# Substitutions in a nanobody against a thioredoxin domain-containing protein

The target was a thioredoxin domain-containing protein from the Terrabacteria group.

Target sequence: MTEYPKKDFTTGRSIVLLYGGYQNNCNITLSMLYDIEKRHSNINFIKVNTSKYYKVKEKYQIHILPTILYFRDGNLIDKLKGPFNYHQIEQMIQRS

Starting nanobody, numbered sequentially along the chain: EVQLVESGGGLVQAGGSLRLSCVASGIDLSNEDLAWYRQPPGNERDWVATIEGDTIDYADSVKGRFTVSRDNAKNTLYLQMNSLEPEDTATYYCWDLYDLIWGQGTLVTVSS

The two are predicted to dock like this:
């Protein structure tokens, strides 16, 4: 996964993990997303430290972390509040 | 309304230099975290460099050749591009990391 801002999420298909603070860098969540990334080479997997880039939470009205946002061509098309499992994330991808 | 306007693109021979400008209106750049991205023809947009406070970070492909600077009096972000290669051909974009705003871009073409 690429750390924002080293990849933007306004082009193509992007899964964006919003994380931050002391409570929500779950190793299981990151491991799961790394595995899913290997199966979806046409999707950008991006993580955003919202303790640093806090306005990203405000822009998308996110109040719970961790949260996954799914973008298509710069449009937010789905979001998924943690905790997550493989099935939820794969269904989000397939519904696009 | 916040706007970012890139300029300074053009045609240059390999080994040459260009300086790009990103002029902001509606926002004071002195307090903003900013980035340069580029989009090669027919490809996805790639990260080039970021300026966050006094910290500047570069993509490996441009490190040592490109330099970011900021002129707060002119509300302008610069990208100095040296030792240009044909692979640097792209539309270059200025990006505000907090307001998530793109400029219109400026085209750089590097001929061999």
């Amino acid at each position: 996964m690429t750390e924002y801002p080293k990849k933007d999420f306004t082009t193509g298909r992007s899964i964006v993990l919003l994380y931050g603070g002391y409570q929500n860098n779950c190793n299981i969540t990151l491991s799961m997303l790394y595995d899913i990334e290997k199966r979806h080479s046409n999707i950008n997997f991006i993580k955003v430290n919202t303790s640093k880039y806090y306005k990203v939470k405000e822009k998308y009205q996110i109040h719970i972390l961790p949260t996954i946002l799914y973008f298509r061509d710069g449009n937010l098309i789905d979001k998924l509040k943690g905790p997550f499992n493989y099935h939820q994330i794969e269904q989000m991808i397939q519904r696009s | 309304e916040v706007q970012l306007v890139e300029s300074g693109g053009g045609l240059v021979q390999a080994g040459g230099s260009l300086r790009l400008s990103c002029v902001a209106s509606g926002i004071d750049l002195s307090n903003e975290d900013l980035a340069w991205y580029r989009q090669p023809p027919g490809n996805e947009r790639d990260w080039v460099a970021t300026i966050e406070g006094d910290t500047i970070d570069y993509a490996d492909s441009v490190k040592g050749r490109f330099t970011v600077s900021r002129d707060n009096a002119k509300n302008t972000l610069y990208l100095q591009m040296n030792s240009l290669e044909p692979e640097d051909t792209a539309t270059y974009y200025c990006w505000d990391l907090y307001d998530l705003i793109w400029g219109q871009g400026t085209l750089v073409t590097v001929s061999s």

All structures and binding effects reported here were predicted by computation, and none was measured in a laboratory.

## Step 1: T50W + E52Y

T50W + E52Y placed two aromatic side chains in CDR2. The starting design had no reliable pose, so Thr50 and Glu52 had no assignable contacts. The variant was predicted to bind more weakly and was discarded. It also lacked a reliable pose, leaving the result without a structural explanation.

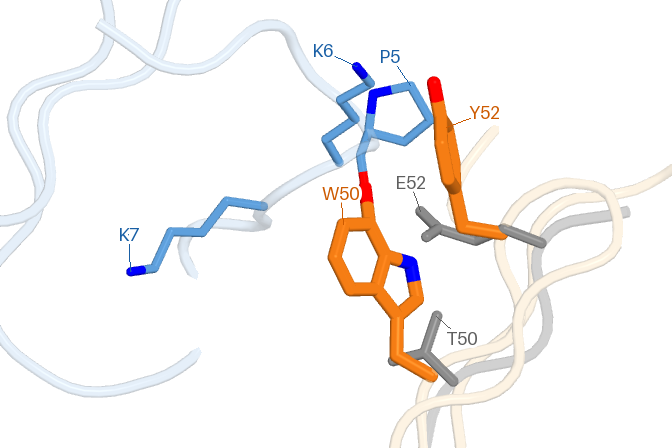
E52Y + T50W near target Pro5, Lys6 and Lys7 (blue), with the old binder overlaid on the new pose, old side chains in gray and new ones in orange. The close-ups each come from a single predicted structure, whose polar contacts are dashed; the text goes by what most predictions agree on, which may be fewer bonds.

## Step 2: D99E

D99E lengthened an acidic CDR3 residue whose contacts were likewise unknown. This substitution was predicted to improve binding, and the variant became the parent for further steps. The nanobody now adopted a defined pose, but Glu99 had no consistent target partner, so its contacts did not explain the gain.

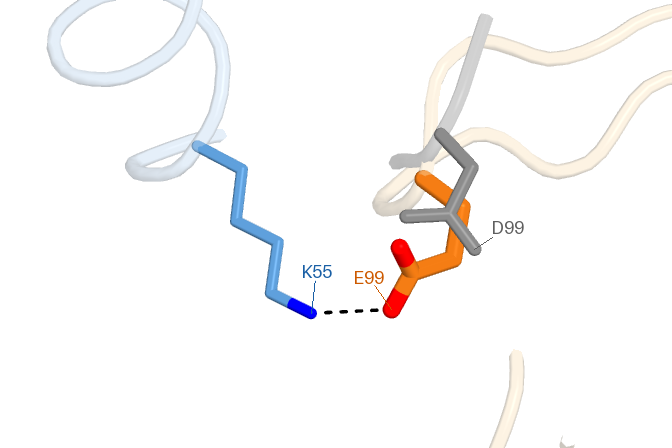
D99E near target Lys55.

## Step 3: D57W + L100V

D57W + L100V replaced CDR2 Asp57, which grazed target Lys6, and CDR3 Leu100, which lay against target Lys59. Predicted binding was weaker, and the parent was kept. The pose became uncertain. Removing an acid near a lysine or shortening the hydrophobic side chain could each have contributed.

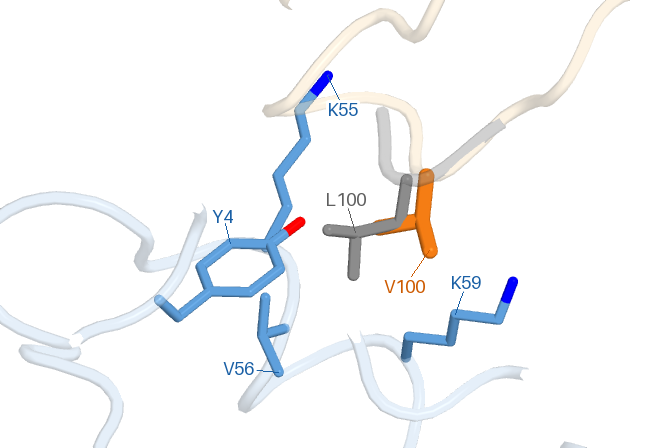
L100V near target Tyr4, Lys55, Val56 and Lys59.

## Step 4: L97G + Y98D

L97G + Y98D altered adjacent CDR3 residues. Leu97 packed against target Tyr4 and Pro5, while Tyr98 only brushed target Lys55. The pair was predicted to impair binding severely and was dropped. No dependable pose remained. Glycine removes the leucine's packing surface and loosens the backbone, a plausible cause, although the two substitutions were not separated.

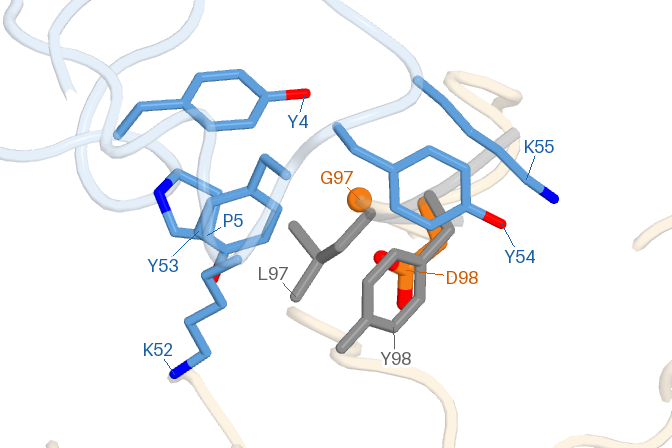
L97G + Y98D near target Tyr4, Pro5, Tyr53 and Lys55.

## Step 5: Y98F + L100Q

Y98F + L100Q removed the hydroxyl from Tyr98, at the edge of target Lys55, and put an amide in place of Leu100, which rested on target Lys59. The variant was predicted to bind far more weakly, so the parent stood. It could not be placed with confidence. Glutamine may have been a poor partner for the hydrocarbon stem of Lys59, though the missing hydroxyl could also have mattered.

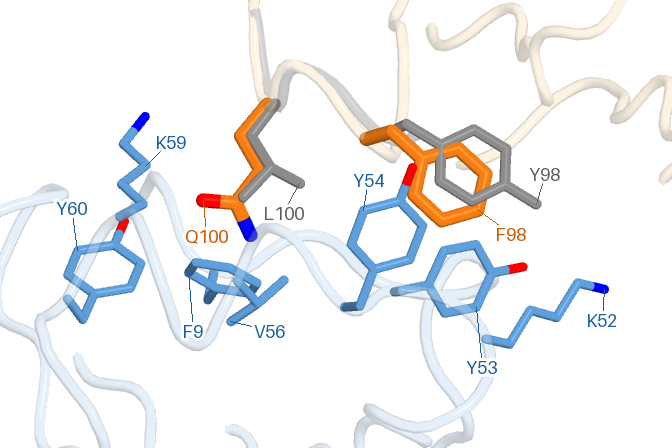
L100Q + Y98F overlaid on the parent's pose, near target Phe9, Tyr53, Val56 and Lys59.

## Step 6: Y98D + L100I

Y98D + L100I changed the same two residues, which met target Lys55 lightly and Lys59 more closely. The resulting design was predicted to bind more tightly and became the parent.

Ile100 packed against target Phe9 and Val56 as well as Lys59, while Asp98 lightly touched target Tyr53 and Lys55. Nanobody Arg45 and Trp95 picked up packing on target Asp8 as Trp102 lost it, and Arg45 hydrogen-bonded to target Thr10. Isoleucine probably fitted the hydrophobic patch better, and aspartate may have complemented the nearby lysines. Its presence here also made L97G the likelier cause of the loss in step 4.

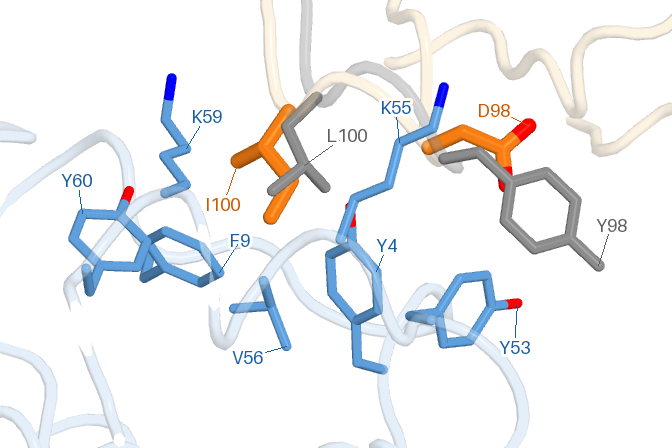
L100I + Y98D near target Phe9, Tyr53, Lys55, Val56 and Lys59.

## Step 7: L97Q + I100R

L97Q + I100R replaced two hydrophobic CDR3 residues. Leu97 covered target Tyr4, Pro5 and Tyr53 and made a backbone hydrogen bond to Tyr4. Ile100 sat against target Phe9, Val56 and Lys59. A large impairment of binding was predicted, and neither substitution was kept. The pose was no longer reliable. Polar groups probably suited these nonpolar surfaces poorly, and arginine may also have been repelled by Lys59.

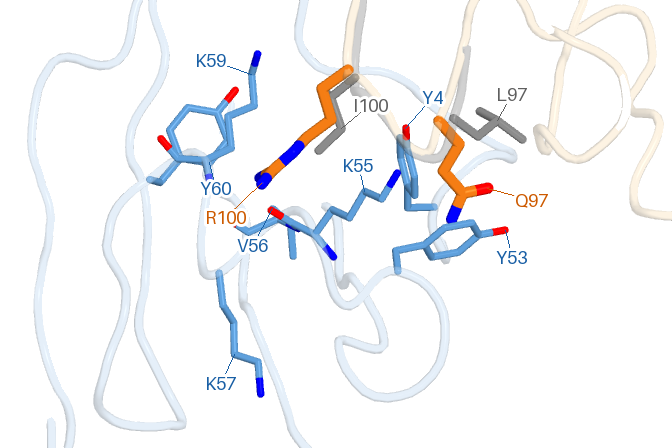
I100R + L97Q overlaid on the parent's pose, near target Tyr4, Tyr53, Val56 and Lys59.

## Step 8: L97V + I100V

L97V + I100V shortened the same two side chains, on the target's Tyr4 and Phe9 patches respectively. This variant was predicted to bind more weakly and was set aside. Val97 retained all of leucine's partners. Val100 lost target Val56 but gained a backbone hydrogen bond to Lys59, and nanobody Arg45 formed a salt bridge with target Asp8. The smaller side chains apparently preserved the pose while filling the interface less well.

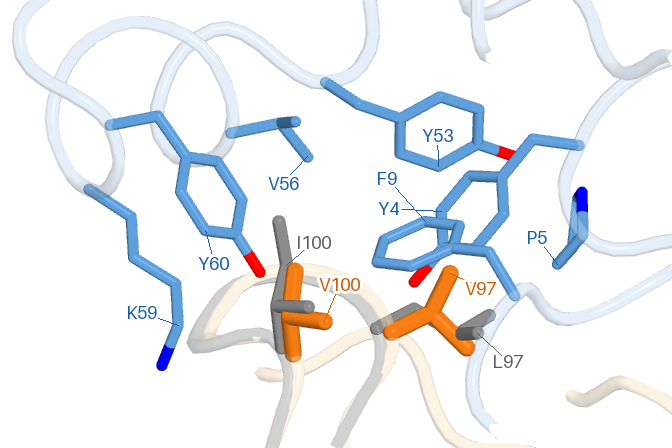
I100V + L97V near target Tyr4, Pro5, Phe9, Val56 and Lys59.

## Step 9: E32D + D98E

E32D + D98E shortened one acid and lengthened another. CDR1 Glu32 skimmed target Lys55, and CDR3 Asp98 skimmed target Tyr53 and Lys55. The exchange was predicted to impair binding, leaving the parent in place. Asp32 had no persistent contact, and Glu98 made only glancing contacts with target Lys52 through Lys55. A salt bridge between nanobody Arg45 and target Asp8 did not compensate. Net charge was unchanged, so side-chain reach probably mattered at one or both positions.

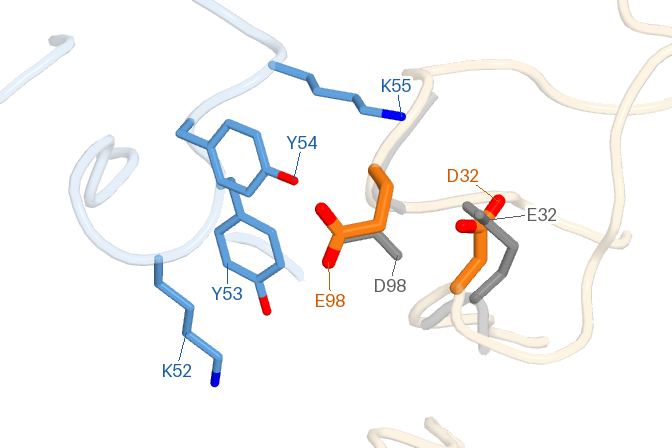
D98E + E32D near target Lys52, Tyr53, Tyr54 and Lys55.

## Step 10: L97G + E99D

L97G + E99D targeted Leu97, which lay on target Tyr4, Pro5 and Tyr53, and Glu99, which in this parent formed a salt bridge with target Lys55. Predicted binding was much weaker, and the variant was rejected. It had no trustworthy pose. The pair removed a packing side chain and reversed step 2, and either could have unsettled CDR3.

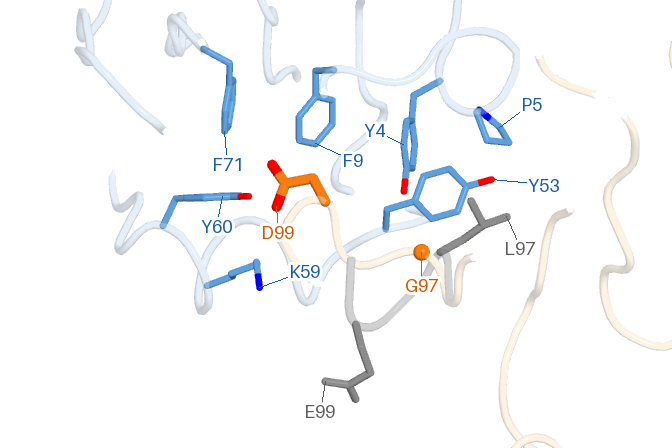
E99D + L97G overlaid on the parent's pose, near target Tyr4, Pro5, Tyr53 and Lys59.

## Step 11: D33N

D33N neutralized CDR1 Asp33, which made marginal contact with target Tyr53. Predicted binding was essentially unchanged, and the parent was retained. Asn33 touched Tyr53 just as lightly. Nanobody Arg45 traded packing on target Asp8 for a salt bridge, and Trp95 lost its hydrogen bond to target Tyr4. The charge at position 33 seemed to matter little in this parent.

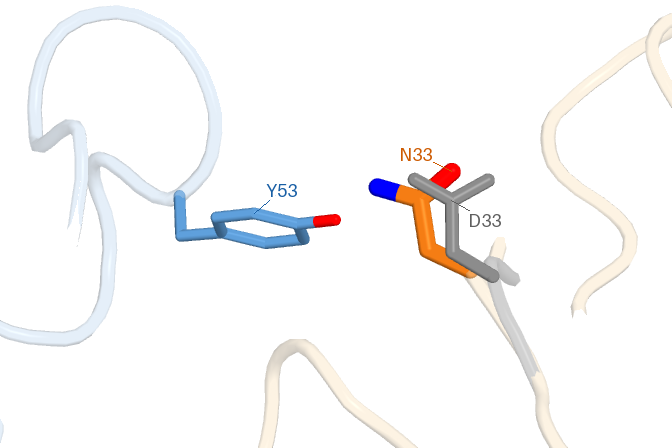
D33N beside target Tyr53.

## Step 12: D33N + I56T + W95F

D33N + I56T + W95F combined the same CDR1 substitution, beside target Tyr53, with two others. CDR2 Ile56 had no regular target contact. CDR3 Trp95 hydrogen-bonded to target Tyr4 and packed against Asp8 and Thr10. Together the three were predicted to improve binding, and all were carried forward.

Phe95 packed on target Tyr4 and Asn33 on Tyr53, while Thr56 remained without a steady partner. Nanobody Asp98 settled against target Lys55. Trp102 took over packing on target Asp8 and the hydrogen bond to Thr10 from Arg45, which also lost its backbone bond to target Lys7. The smaller ring at position 95 may have allowed this rearrangement. D33N alone had been neutral, but the individual contributions here were unresolved.

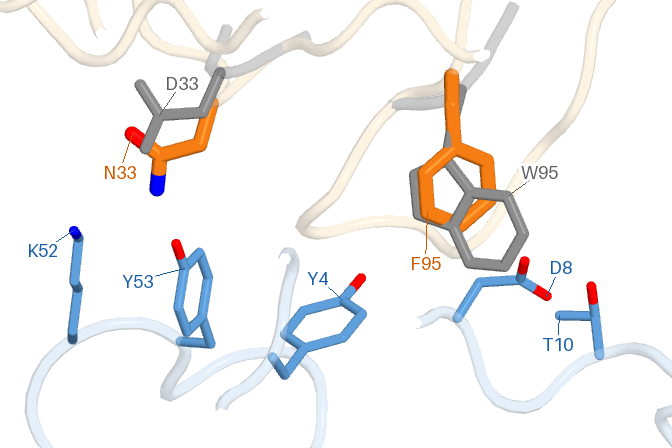
W95F + D33N near target Tyr4, Asp8, Thr10 and Tyr53.

## Step 13: D57P + I100F

D57P + I100F replaced Asp57, now salt-bridged to target Lys6, and Ile100, which packed against target Phe9 and Lys59. The design was predicted to bind more weakly and was not pursued. Pro57 made no lasting contact. Phe100 additionally reached target Tyr4 and Val56, and nanobody Phe95 and Trp102 gained packing on target Thr10. The lost salt bridge, proline's backbone constraint or a poor fit of the larger ring may have outweighed these additions.

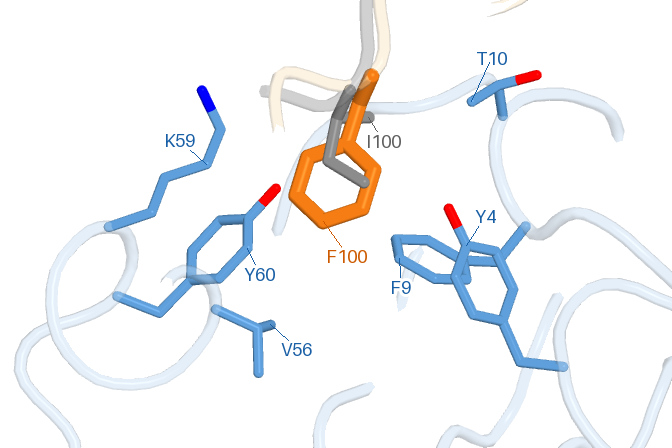
I100F near target Tyr4, Phe9, Val56 and Lys59.

## Step 14: N31D + E52S

N31D + E52S changed CDR1 Asn31, which had no stable target partner, and CDR2 Glu52, which formed a salt bridge with target Lys52 and a hydrogen bond to Tyr53. Tighter binding was predicted, and this variant became the parent.

Asp31 also lacked a partner, and Ser52 only grazed target Lys52. Nanobody Glu99 lost its salt bridge to target Lys55, while Phe95 and Trp102 gained packing on target Thr10. The contacts did not clearly explain the improvement, although the smaller serine may have let the nanobody seat differently.

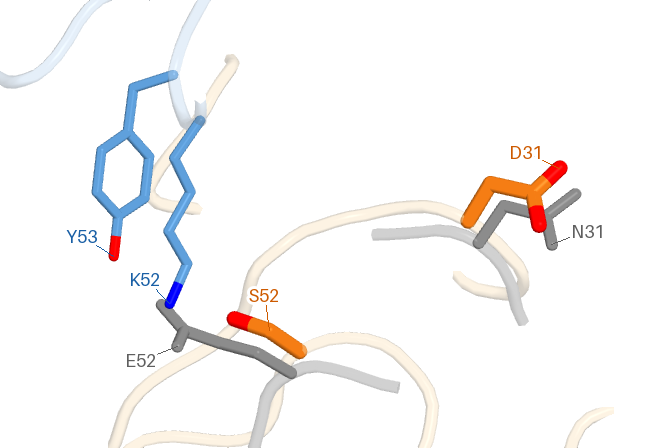
E52S + N31D near target Lys52 and Tyr53.

## Step 15: D98Y

D98Y restored the original tyrosine in place of Asp98, which packed against target Lys55. On its own, this substitution was predicted to impair binding greatly, and aspartate was kept. Tyr98 hydrogen-bonded to the target's Lys52 backbone and packed on Tyr53, Tyr54 and Lys55. A compact negative charge apparently suited this lysine-rich surface better than broad aromatic contact did.

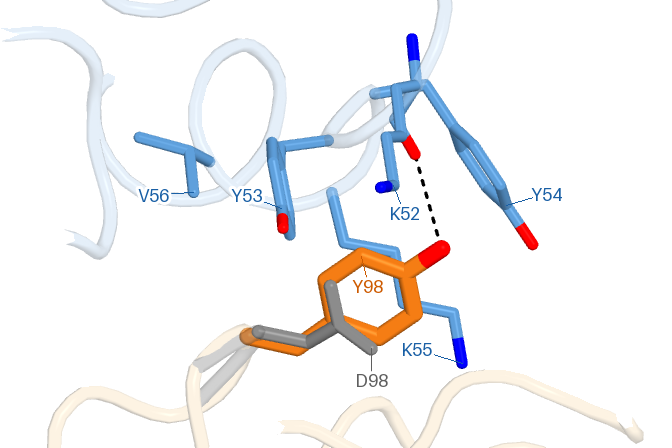
D98Y near target Lys52, Tyr53, Tyr54 and Lys55.

## Step 16: F95W + D98M

F95W + D98M enlarged Phe95, which lay against target Tyr4 and Thr10, and replaced Asp98 beside target Lys55. The variant was predicted to bind much more weakly and was discarded. Trp95 packed on target Asp8 and Thr10 but no longer on Tyr4. Met98 spread over target Tyr53, Tyr54 and Lys55, and nanobody Ile100 reached target Tyr60. Losing the acid probably contributed, as in step 15, and the bulkier ring may have added to the cost.

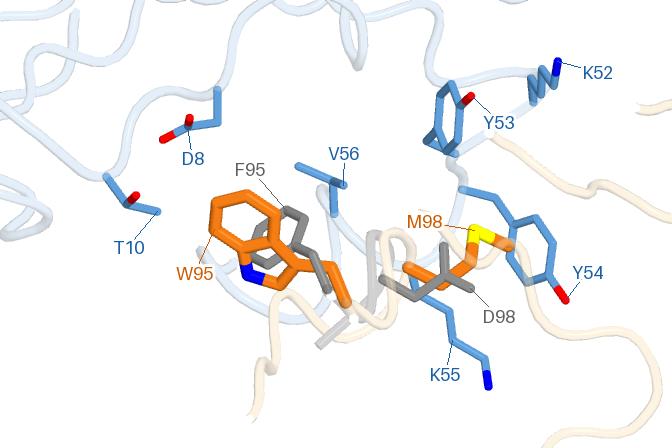
D98M + F95W near target Asp8, Thr10, Tyr53, Tyr54 and Lys55.

## Step 17: N33D + I100L

N33D + I100L returned two residues to their starting identities. Asn33 rested on target Tyr53, and Ile100 on target Phe9 and Lys59. Predicted binding was far weaker, so the parent was unchanged. Both new residues kept the same partners, but nanobody Leu97 lost its packing on target Tyr53. Given the neutral result in step 11, leucine's different branching was the likelier cause, although that earlier test used another parent.

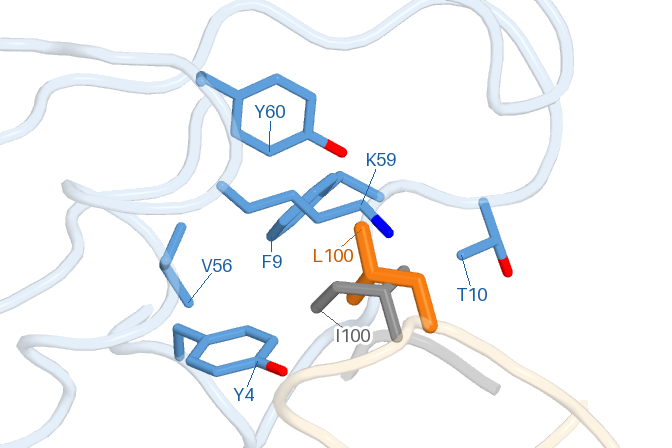
I100L near target Phe9, Val56, Lys59 and Tyr60.

## Step 18: N33Y + D98V

N33Y + D98V replaced Asn33, against target Tyr53, and Asp98, against target Lys55. The pair was predicted to impair binding sharply and was rejected.

Tyr33 packed on target Tyr53 and Lys55, and Val98 on Lys55 and Lys59. Nanobody Asp31 gained a backbone hydrogen bond to target Lys55, and Glu99 a salt bridge to Lys59. However, Glu32 lost its salt bridge to target Lys55, Phe95 lost Tyr4, and Leu97 lost Tyr53. The tyrosine may have displaced its neighbors, and removing the acid at position 98 was probably costly again.

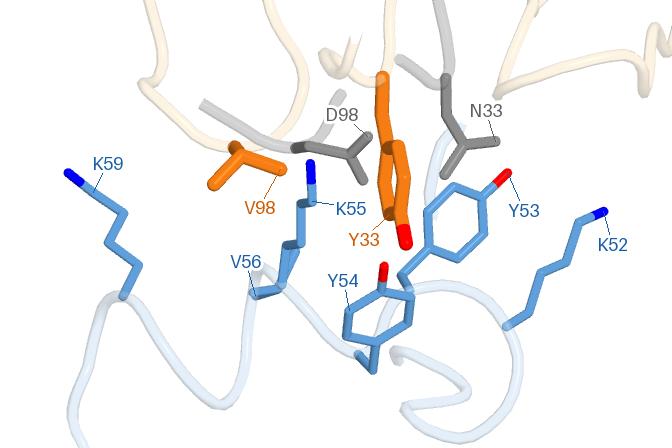
N33Y + D98V near target Tyr53, Lys55 and Lys59.

## Final design and preferences of the target

The best design came from step 14 and carried N31D + D33N + E52S + I56T + W95F + Y98D + D99E + L100I. It was predicted to bind far more tightly than the starting nanobody, with a confidently modelled interface.

Final sequence: EVQLVESGGGLVQAGGSLRLSCVASGIDLSDENLAWYRQPPGNERDWVATISGDTTDYADSVKGRFTVSRDNAKNTLYLQMNSLEPEDTATYYCFDLDEIIWGQGTLVTVSS

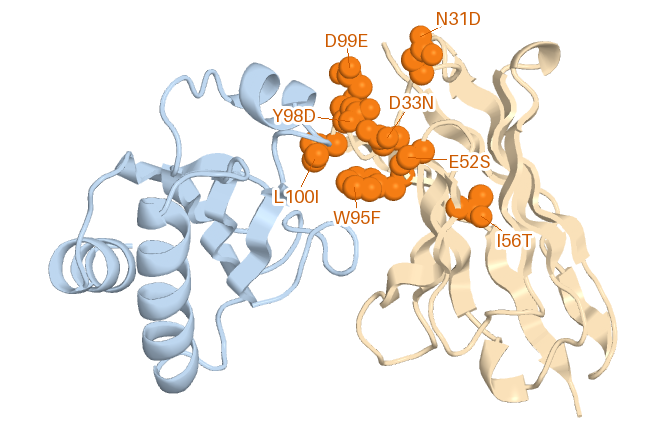
The final complex, with the target in pale blue, the nanobody in pale orange and side chains that differ from the start as orange spheres.

The predictions favored a hydrophobic CDR3 core: Phe95 on target Tyr4 and Thr10, Leu97 on Tyr4, Pro5 and Tyr53, and Ile100 on Phe9 and Lys59. Backbone hydrogen bonds linked nanobody Leu97 to target Tyr4 and Glu99 to target Lys59. Around this core, nanobody Tyr37, Trp47, Thr50 and Trp102 covered the target's Pro5, Lys6, Asp8 and Thr10, while Asn33 lay against target Tyr53.

The target's lysines were best matched by acids, with Glu32 and Asp98 at Lys55 and framework Glu44 at Lys7. Single substitutions supported aspartate over tyrosine at position 98 and glutamate over aspartate at 99. The other preferences rested on combined substitutions or modelled contacts and were less certain.

The predictions argued against shrinking Leu97 or Ile100, making either polar, changing the shape of Ile100, or replacing Asp98 with an uncharged hydrophobic or aromatic residue. Larger side chains that touched more of the target repeatedly appeared in designs with weaker predicted binding, which suggested that fit and charge mattered more than the extent of contact.